Scientist: How does an antibody grip a surface where exposed tryptophans and small nonpolar side chains lie among charges and backbone groups that need hydrogen-bond partners? That is the problem posed by this site on a tryptophan-rich protein from Nostoc.

The target sequence: MTKKQKFPYLLGSKWTAQKKVDGWRHFQVVNRKNQGKWVYAEMVAACDPKVRFWINAKLLQDNSQWQAGWQTLQQIDELQQS

The starting antibody Fv: VH: DVKLVESGGGLVKPGGSLKLSCAASGFTFSDAFMSWVRQTPEKRLEWVAIIWSDGSGTYYSDSVKGRFTISRDNAKNTLYLQMSSLKSEDTAMYYCTRRDFDDDEDLYIAYWGQGTSVTVSS VL: DIQMTQSPASLSASVGETVTITCRASGNIYSSLAWYQQKQGKSPQLLVYNANTLADGVPSRFSGSGSGTQYSLKINSLQPEDFGSYYCQHNDLTSSTFGGGTKLEIK

Colleague: Nothing here is measured in a lab, so every structure and outcome is a computed prediction. Numbering runs sequentially along each chain, without an antibody numbering scheme, and heavy or light marks a residue as the binder's.

Scientist: We begin with light L93P. Would you tag it better, worse or a tie against the starting design?

Colleague: Worse, by prediction. Light L93, in CDR-L3, rests against target Q28, V44, A46 and W70, and its backbone hydrogen-bonds to that glutamine. The proline variant cannot be placed reliably. Proline restricts the backbone and lacks an amide hydrogen, so it may disturb both the bond and the packing. The starting design remains the current lead.

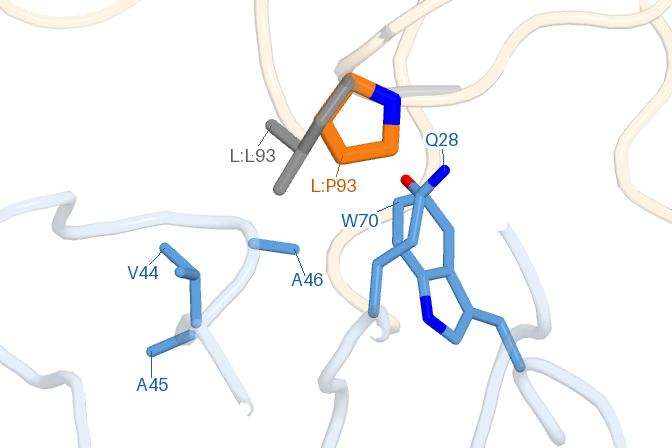
Light L93P near target Q28, V44, A46 and W70, with the old side chain gray, the new one orange and target residues blue. Each close-up shows one of several predicted models, with close polar atoms joined by dashes; only those that persist from model to model count as bonds in the text.

Scientist: Is heavy Y59K likely to strengthen binding?

Colleague: No, it is predicted to weaken it. Heavy Y59, in CDR-H2, only grazes target V30, yet with lysine the binding arrangement becomes uncertain. So faint a contact does not explain the loss. The tyrosine stays.

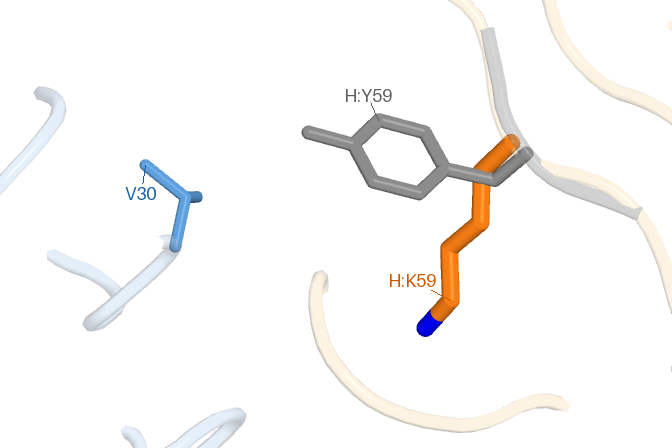
Heavy Y59K beside target V30.

Scientist: This round combines light Y30F, S31N and L93I. Is that variant worse at binding than the current lead?

Colleague: No, it is predicted to be better, and all three edits carry forward. In CDR-L1, light F30 keeps the tyrosine's packing against target A68 and G69 and adds Q71, while light N31 brushes target Q75 as the serine does. Light I93 retains the backbone bond to target Q28 and the packing on Q28, V44 and A46, but loses W70. The nonpolar side chains may fit more snugly, though this round cannot credit any single edit.

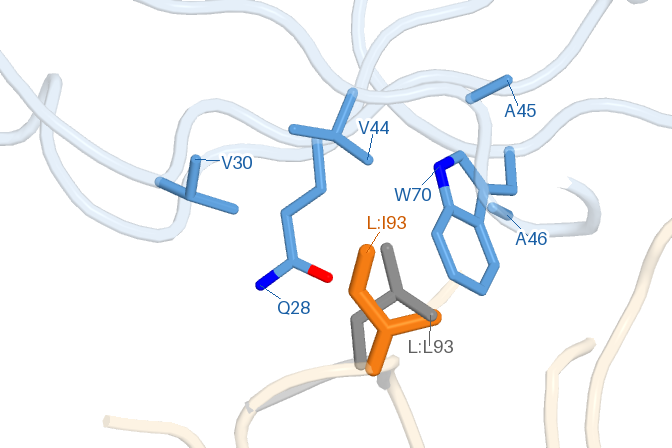
Light L93I among target Q28, V44, A46 and W70.

Scientist: Is heavy S53L with heavy D104V and light D92L an upgrade?

Colleague: No, a large predicted downgrade, so the edits are dropped. In the current lead, heavy D104 in CDR-H3 forms a salt bridge with target R25, lies against T72 and hydrogen-bonds to H26 and the L73 backbone. Light D92 in CDR-L3 sits against target K14, Q28 and W70 and hydrogen-bonds to Q28. Heavy S53 in CDR-H2 just reaches target P49. The variant has no dependable placement. Nonpolar replacements cannot make the aspartates' side-chain bonds, a plausible cost, but any of the edits could contribute.

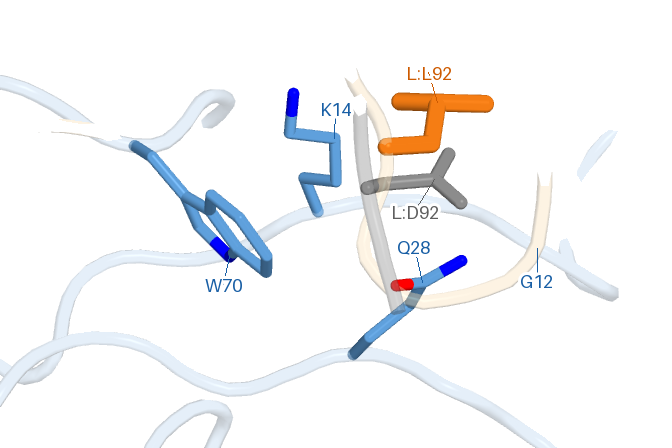
Light D92L near target K14, Q28 and W70.

Scientist: How does heavy D106H fare against the current lead?

Colleague: It fares far worse in the prediction and is not kept. Heavy D106, in CDR-H3, only skims target H26 and W70, and the histidine variant yields no trustworthy complex. Those light contacts do not account for the drop. Perhaps the loop, as it stands, cannot accommodate the ring.

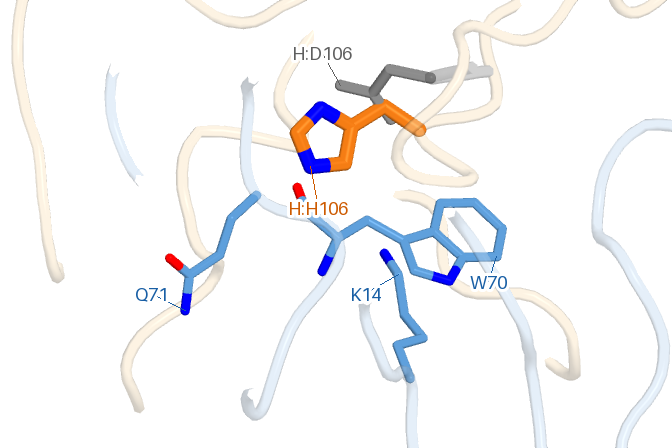
Heavy D106H with target K14, W70 and Q71.

Scientist: Better, worse or a tie for heavy L107P?

Colleague: Better, as computed, and it joins the current lead. Heavy L107 hardly reaches target W70, whereas proline settles against it. Proline rings pack well on aromatic faces, and this one may also steady CDR-H3.

The surrounding interface shifts too. Light F30 trades target A68 for W70, light D92 gains a salt bridge with target K14, and light T94 now packs against target Q28. The backbone hydrogen bonds from heavy E105 to target H26 and from light N91 to target K14 are lost, so the benefit may reflect the whole rearrangement.

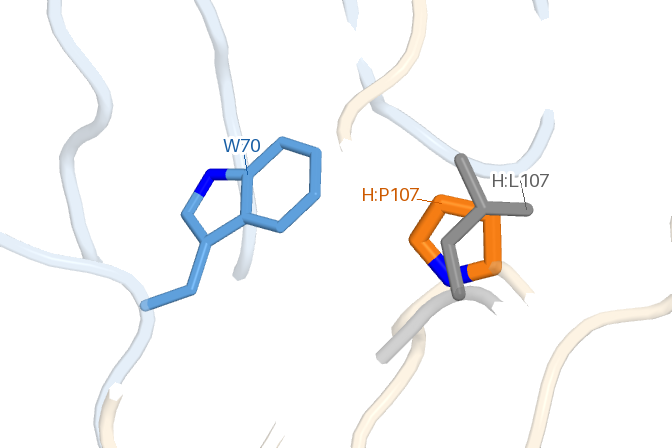
Heavy L107P beside target W70.

Scientist: Is light I93S likely to tighten binding?

Colleague: No, it is expected to weaken it greatly. Light I93 packs against target Q28 and A46, with a backbone bond to Q28, and the serine variant finds no convincing position. Serine could in principle keep that bond, so the likelier cost is lost nonpolar bulk. Isoleucine stays.

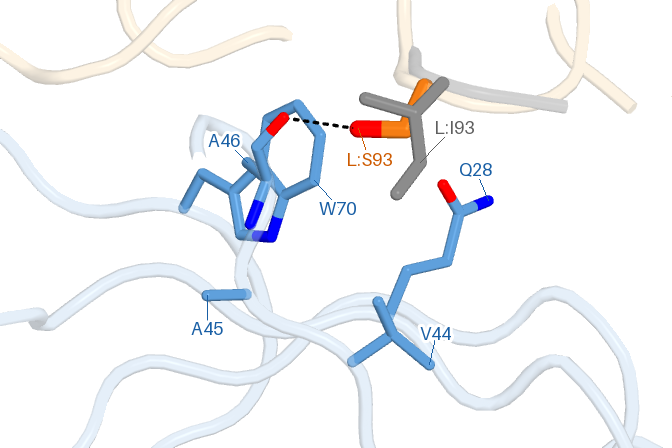
Light I93S among target Q28, V44, A46 and W70.

Scientist: Light F30Y restores the original tyrosine. Does it bind worse than the current lead?

Colleague: No, the two are predicted to be about equivalent. Either ring lies along target G69, W70 and Q71, and tyrosine adds a hydrogen bond to the target A68 backbone. That bond may only repay the cost of taking polar groups out of water. The current lead keeps phenylalanine.

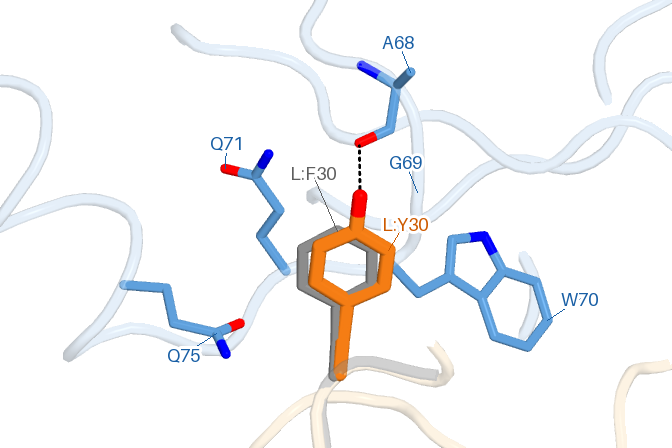
Light F30Y alongside target A68, G69, W70 and Q71.

Scientist: Is heavy S53F an upgrade?

Colleague: No, it is modelled as a steep downgrade, and serine stays. Heavy S53 makes only glancing contact with target P49, and with phenylalanine the complex is no longer well defined. Its neighbours, heavy W52 and D54, both lean on target P49, so a bulky group between them might distort CDR-H2. That would also fit the round containing heavy S53L, though the serine's own contact does not establish it.

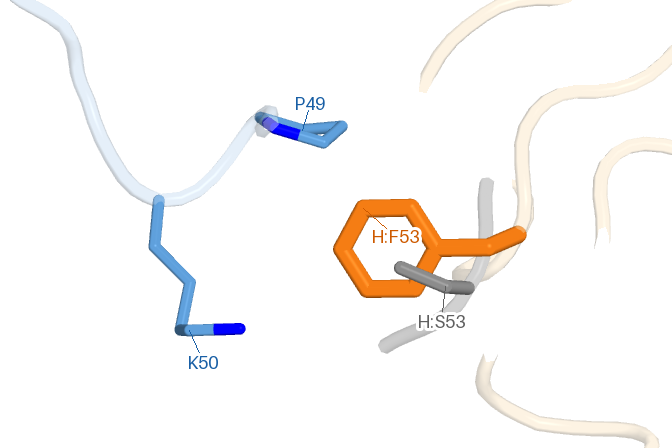
Heavy S53F near target P49 and K50.

Scientist: How does heavy D106H fare when made on the current lead, which now carries heavy P107?

Colleague: It fares better in this prediction and is carried forward. Here heavy D106 hydrogen-bonds to target H26. Histidine instead packs against target H26 and W70 and hydrogen-bonds to the W70 backbone. Heavy E105 also regains its backbone bond to target H26, and light I93 picks up target W70.

The only sequence difference from the earlier heavy D106H variant is heavy L107P. The proline probably shapes the loop so that the histidine ring can reach its partners. An edit's value can reverse when its neighbour changes.

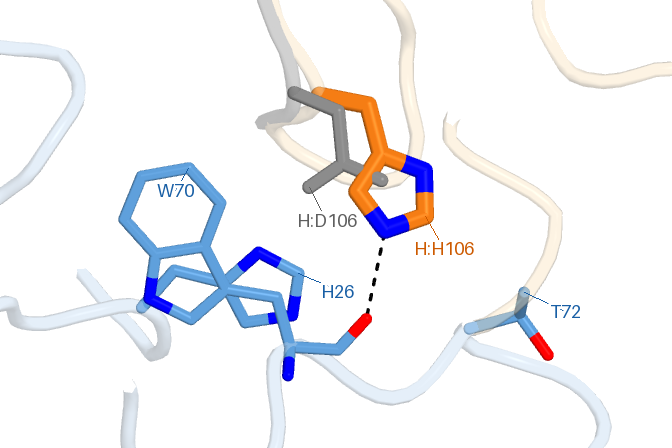
Heavy D106H with target H26, W70 and T72.

Scientist: Which tag goes on heavy S53I with heavy E105Q and light D92N: better, worse or tie?

Colleague: Worse, by a wide computed margin, and none is kept. Heavy E105 in CDR-H3 nestles among target W24, R25, H26 and C47, bonding to the R25 and H26 backbone. Light D92 has its salt bridge to target K14 and hydrogen bond to Q28, while heavy S53 remains at the edge of target P49. How the variant would sit is unclear. Amides preserve the acids' shape but remove their charge, which would forfeit the salt bridge and could weaken the bonds to the backbone. Bulk at heavy 53 is another possible cause.

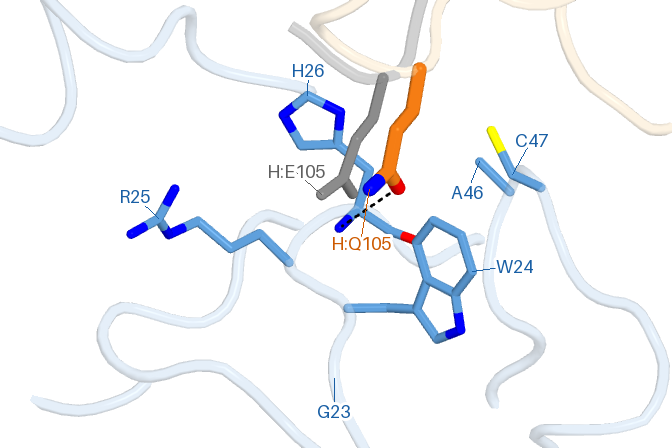
Heavy E105Q among target W24, R25, H26 and C47.

Scientist: Is light F30L likely to strengthen binding?

Colleague: No, predicted binding is much weaker, so phenylalanine remains. Its ring covers target G69, W70 and Q71, while the leucine variant has no reliable fit. Glycine leaves the backbone exposed, and a flat ring probably lies on that stretch better than a branched chain, which agrees with tyrosine serving about equally well.

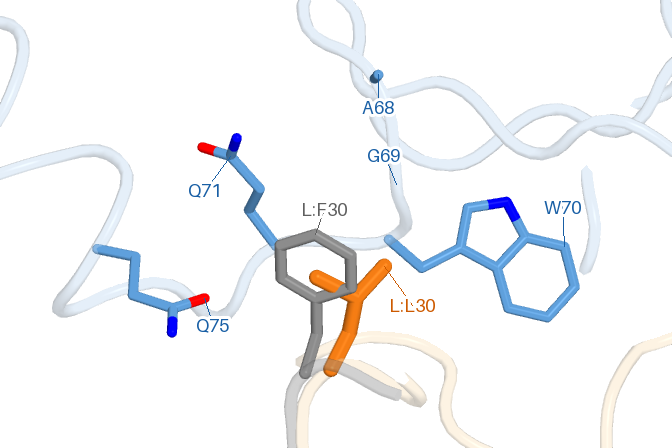
Light F30L alongside target G69, W70 and Q71.

Scientist: Take heavy E105L, light F30L and light D92V together. Is that worse than the current lead?

Colleague: Yes, far worse by prediction, and it is set aside. The edits remove the heavy E105 carboxylate that bonds to the target R25 and H26 backbone, the light F30 ring on target G69 to Q71, and the light D92 charge facing target K14. No credible arrangement emerges to show new contacts. Light F30L is very damaging alone, so this round cannot tell us what losing the acids costs.

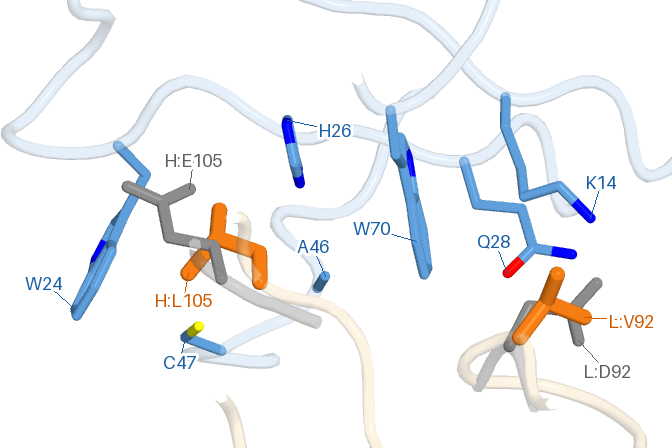
Heavy E105L and light D92V with target K14, W24, H26, Q28 and W70.

Scientist: Is light I93L, a return to leucine, an upgrade?

Colleague: No, more of a predicted sidegrade, and isoleucine is retained. Both keep the backbone bond to target Q28 and pack against Q28 and A46. Leucine swaps target W70 for V44, and heavy F33 in CDR-H1 gains contact with target C47. This patch seems to accept either branching pattern.

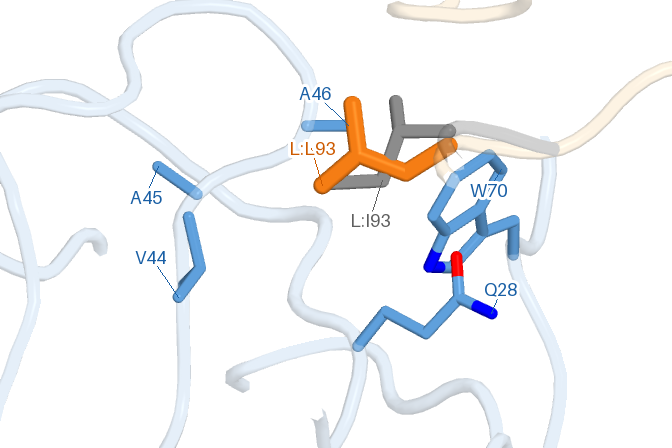
Light I93L among target Q28, V44, A46 and W70.

Scientist: Briefly, how does heavy F101W fare?

Colleague: It fares about equally, as modelled, so the current lead stands. Either ring at this CDR-H3 position rests on target A46 and C47, and the larger one finds no new partner. Elsewhere, packing is lost between heavy H106 and target H26, light N31 and target T72, and light I93 and target W70, with no clear net cost.

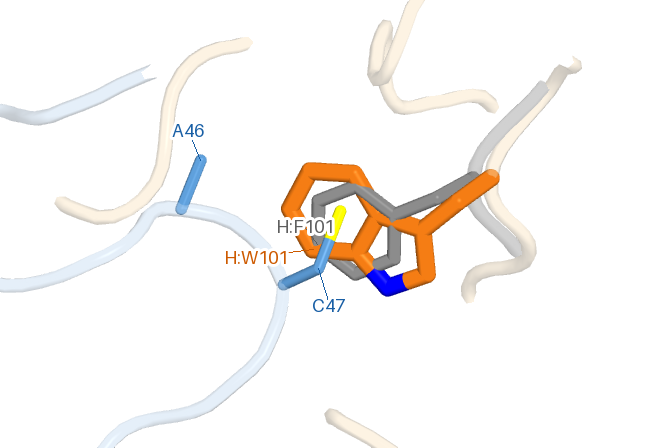
Heavy F101W beside target A46 and C47.

Scientist: Which design comes out best overall?

Colleague: The one carrying heavy D106H and L107P with light Y30F, S31N and L93I. It is predicted to bind far better than the start, and its interface is modelled with confidence.

Its sequence: VH: DVKLVESGGGLVKPGGSLKLSCAASGFTFSDAFMSWVRQTPEKRLEWVAIIWSDGSGTYYSDSVKGRFTISRDNAKNTLYLQMSSLKSEDTAMYYCTRRDFDDDEHPYIAYWGQGTSVTVSS VL: DIQMTQSPASLSASVGETVTITCRASGNIFNSLAWYQQKQGKSPQLLVYNANTLADGVPSRFSGSGSGTQYSLKINSLQPEDFGSYYCQHNDITSSTFGGGTKLEIK

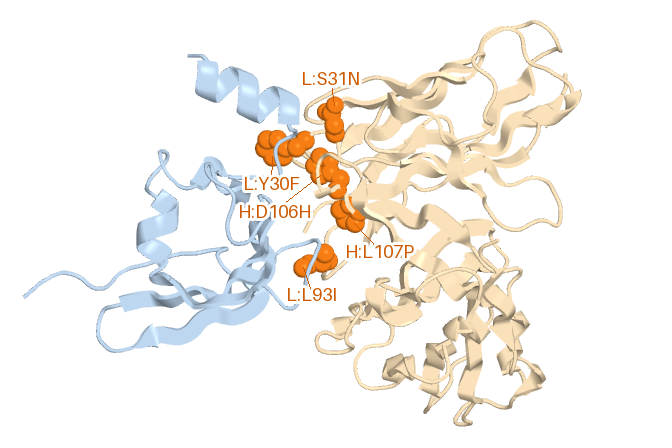
The whole final complex, with the target pale blue, the binder pale orange and side chains that differ from the start as orange spheres.

Scientist: So what does this target want from a binder?

Colleague: The predictions favor packing around target W70, with proline at heavy 107 and, given that proline, histidine at heavy 106. They favor phenylalanine or tyrosine at light 30 over target G69 to Q71, and leucine or isoleucine at light 93 against target Q28 and A46. Heavy 101 takes phenylalanine or tryptophan. Heavy F33, W52 and D54 cover target P49, though no edit tests them.

The polar contacts argue for keeping heavy D104 and E105 against the target backbone and light D92 beside target K14, with the caution that these acids are only ever replaced alongside other edits. The predictions disfavor proline or serine at light 93, leucine at light 30, lysine at heavy 59, bulk at heavy 53, and histidine at heavy 106 while heavy 107 is still leucine.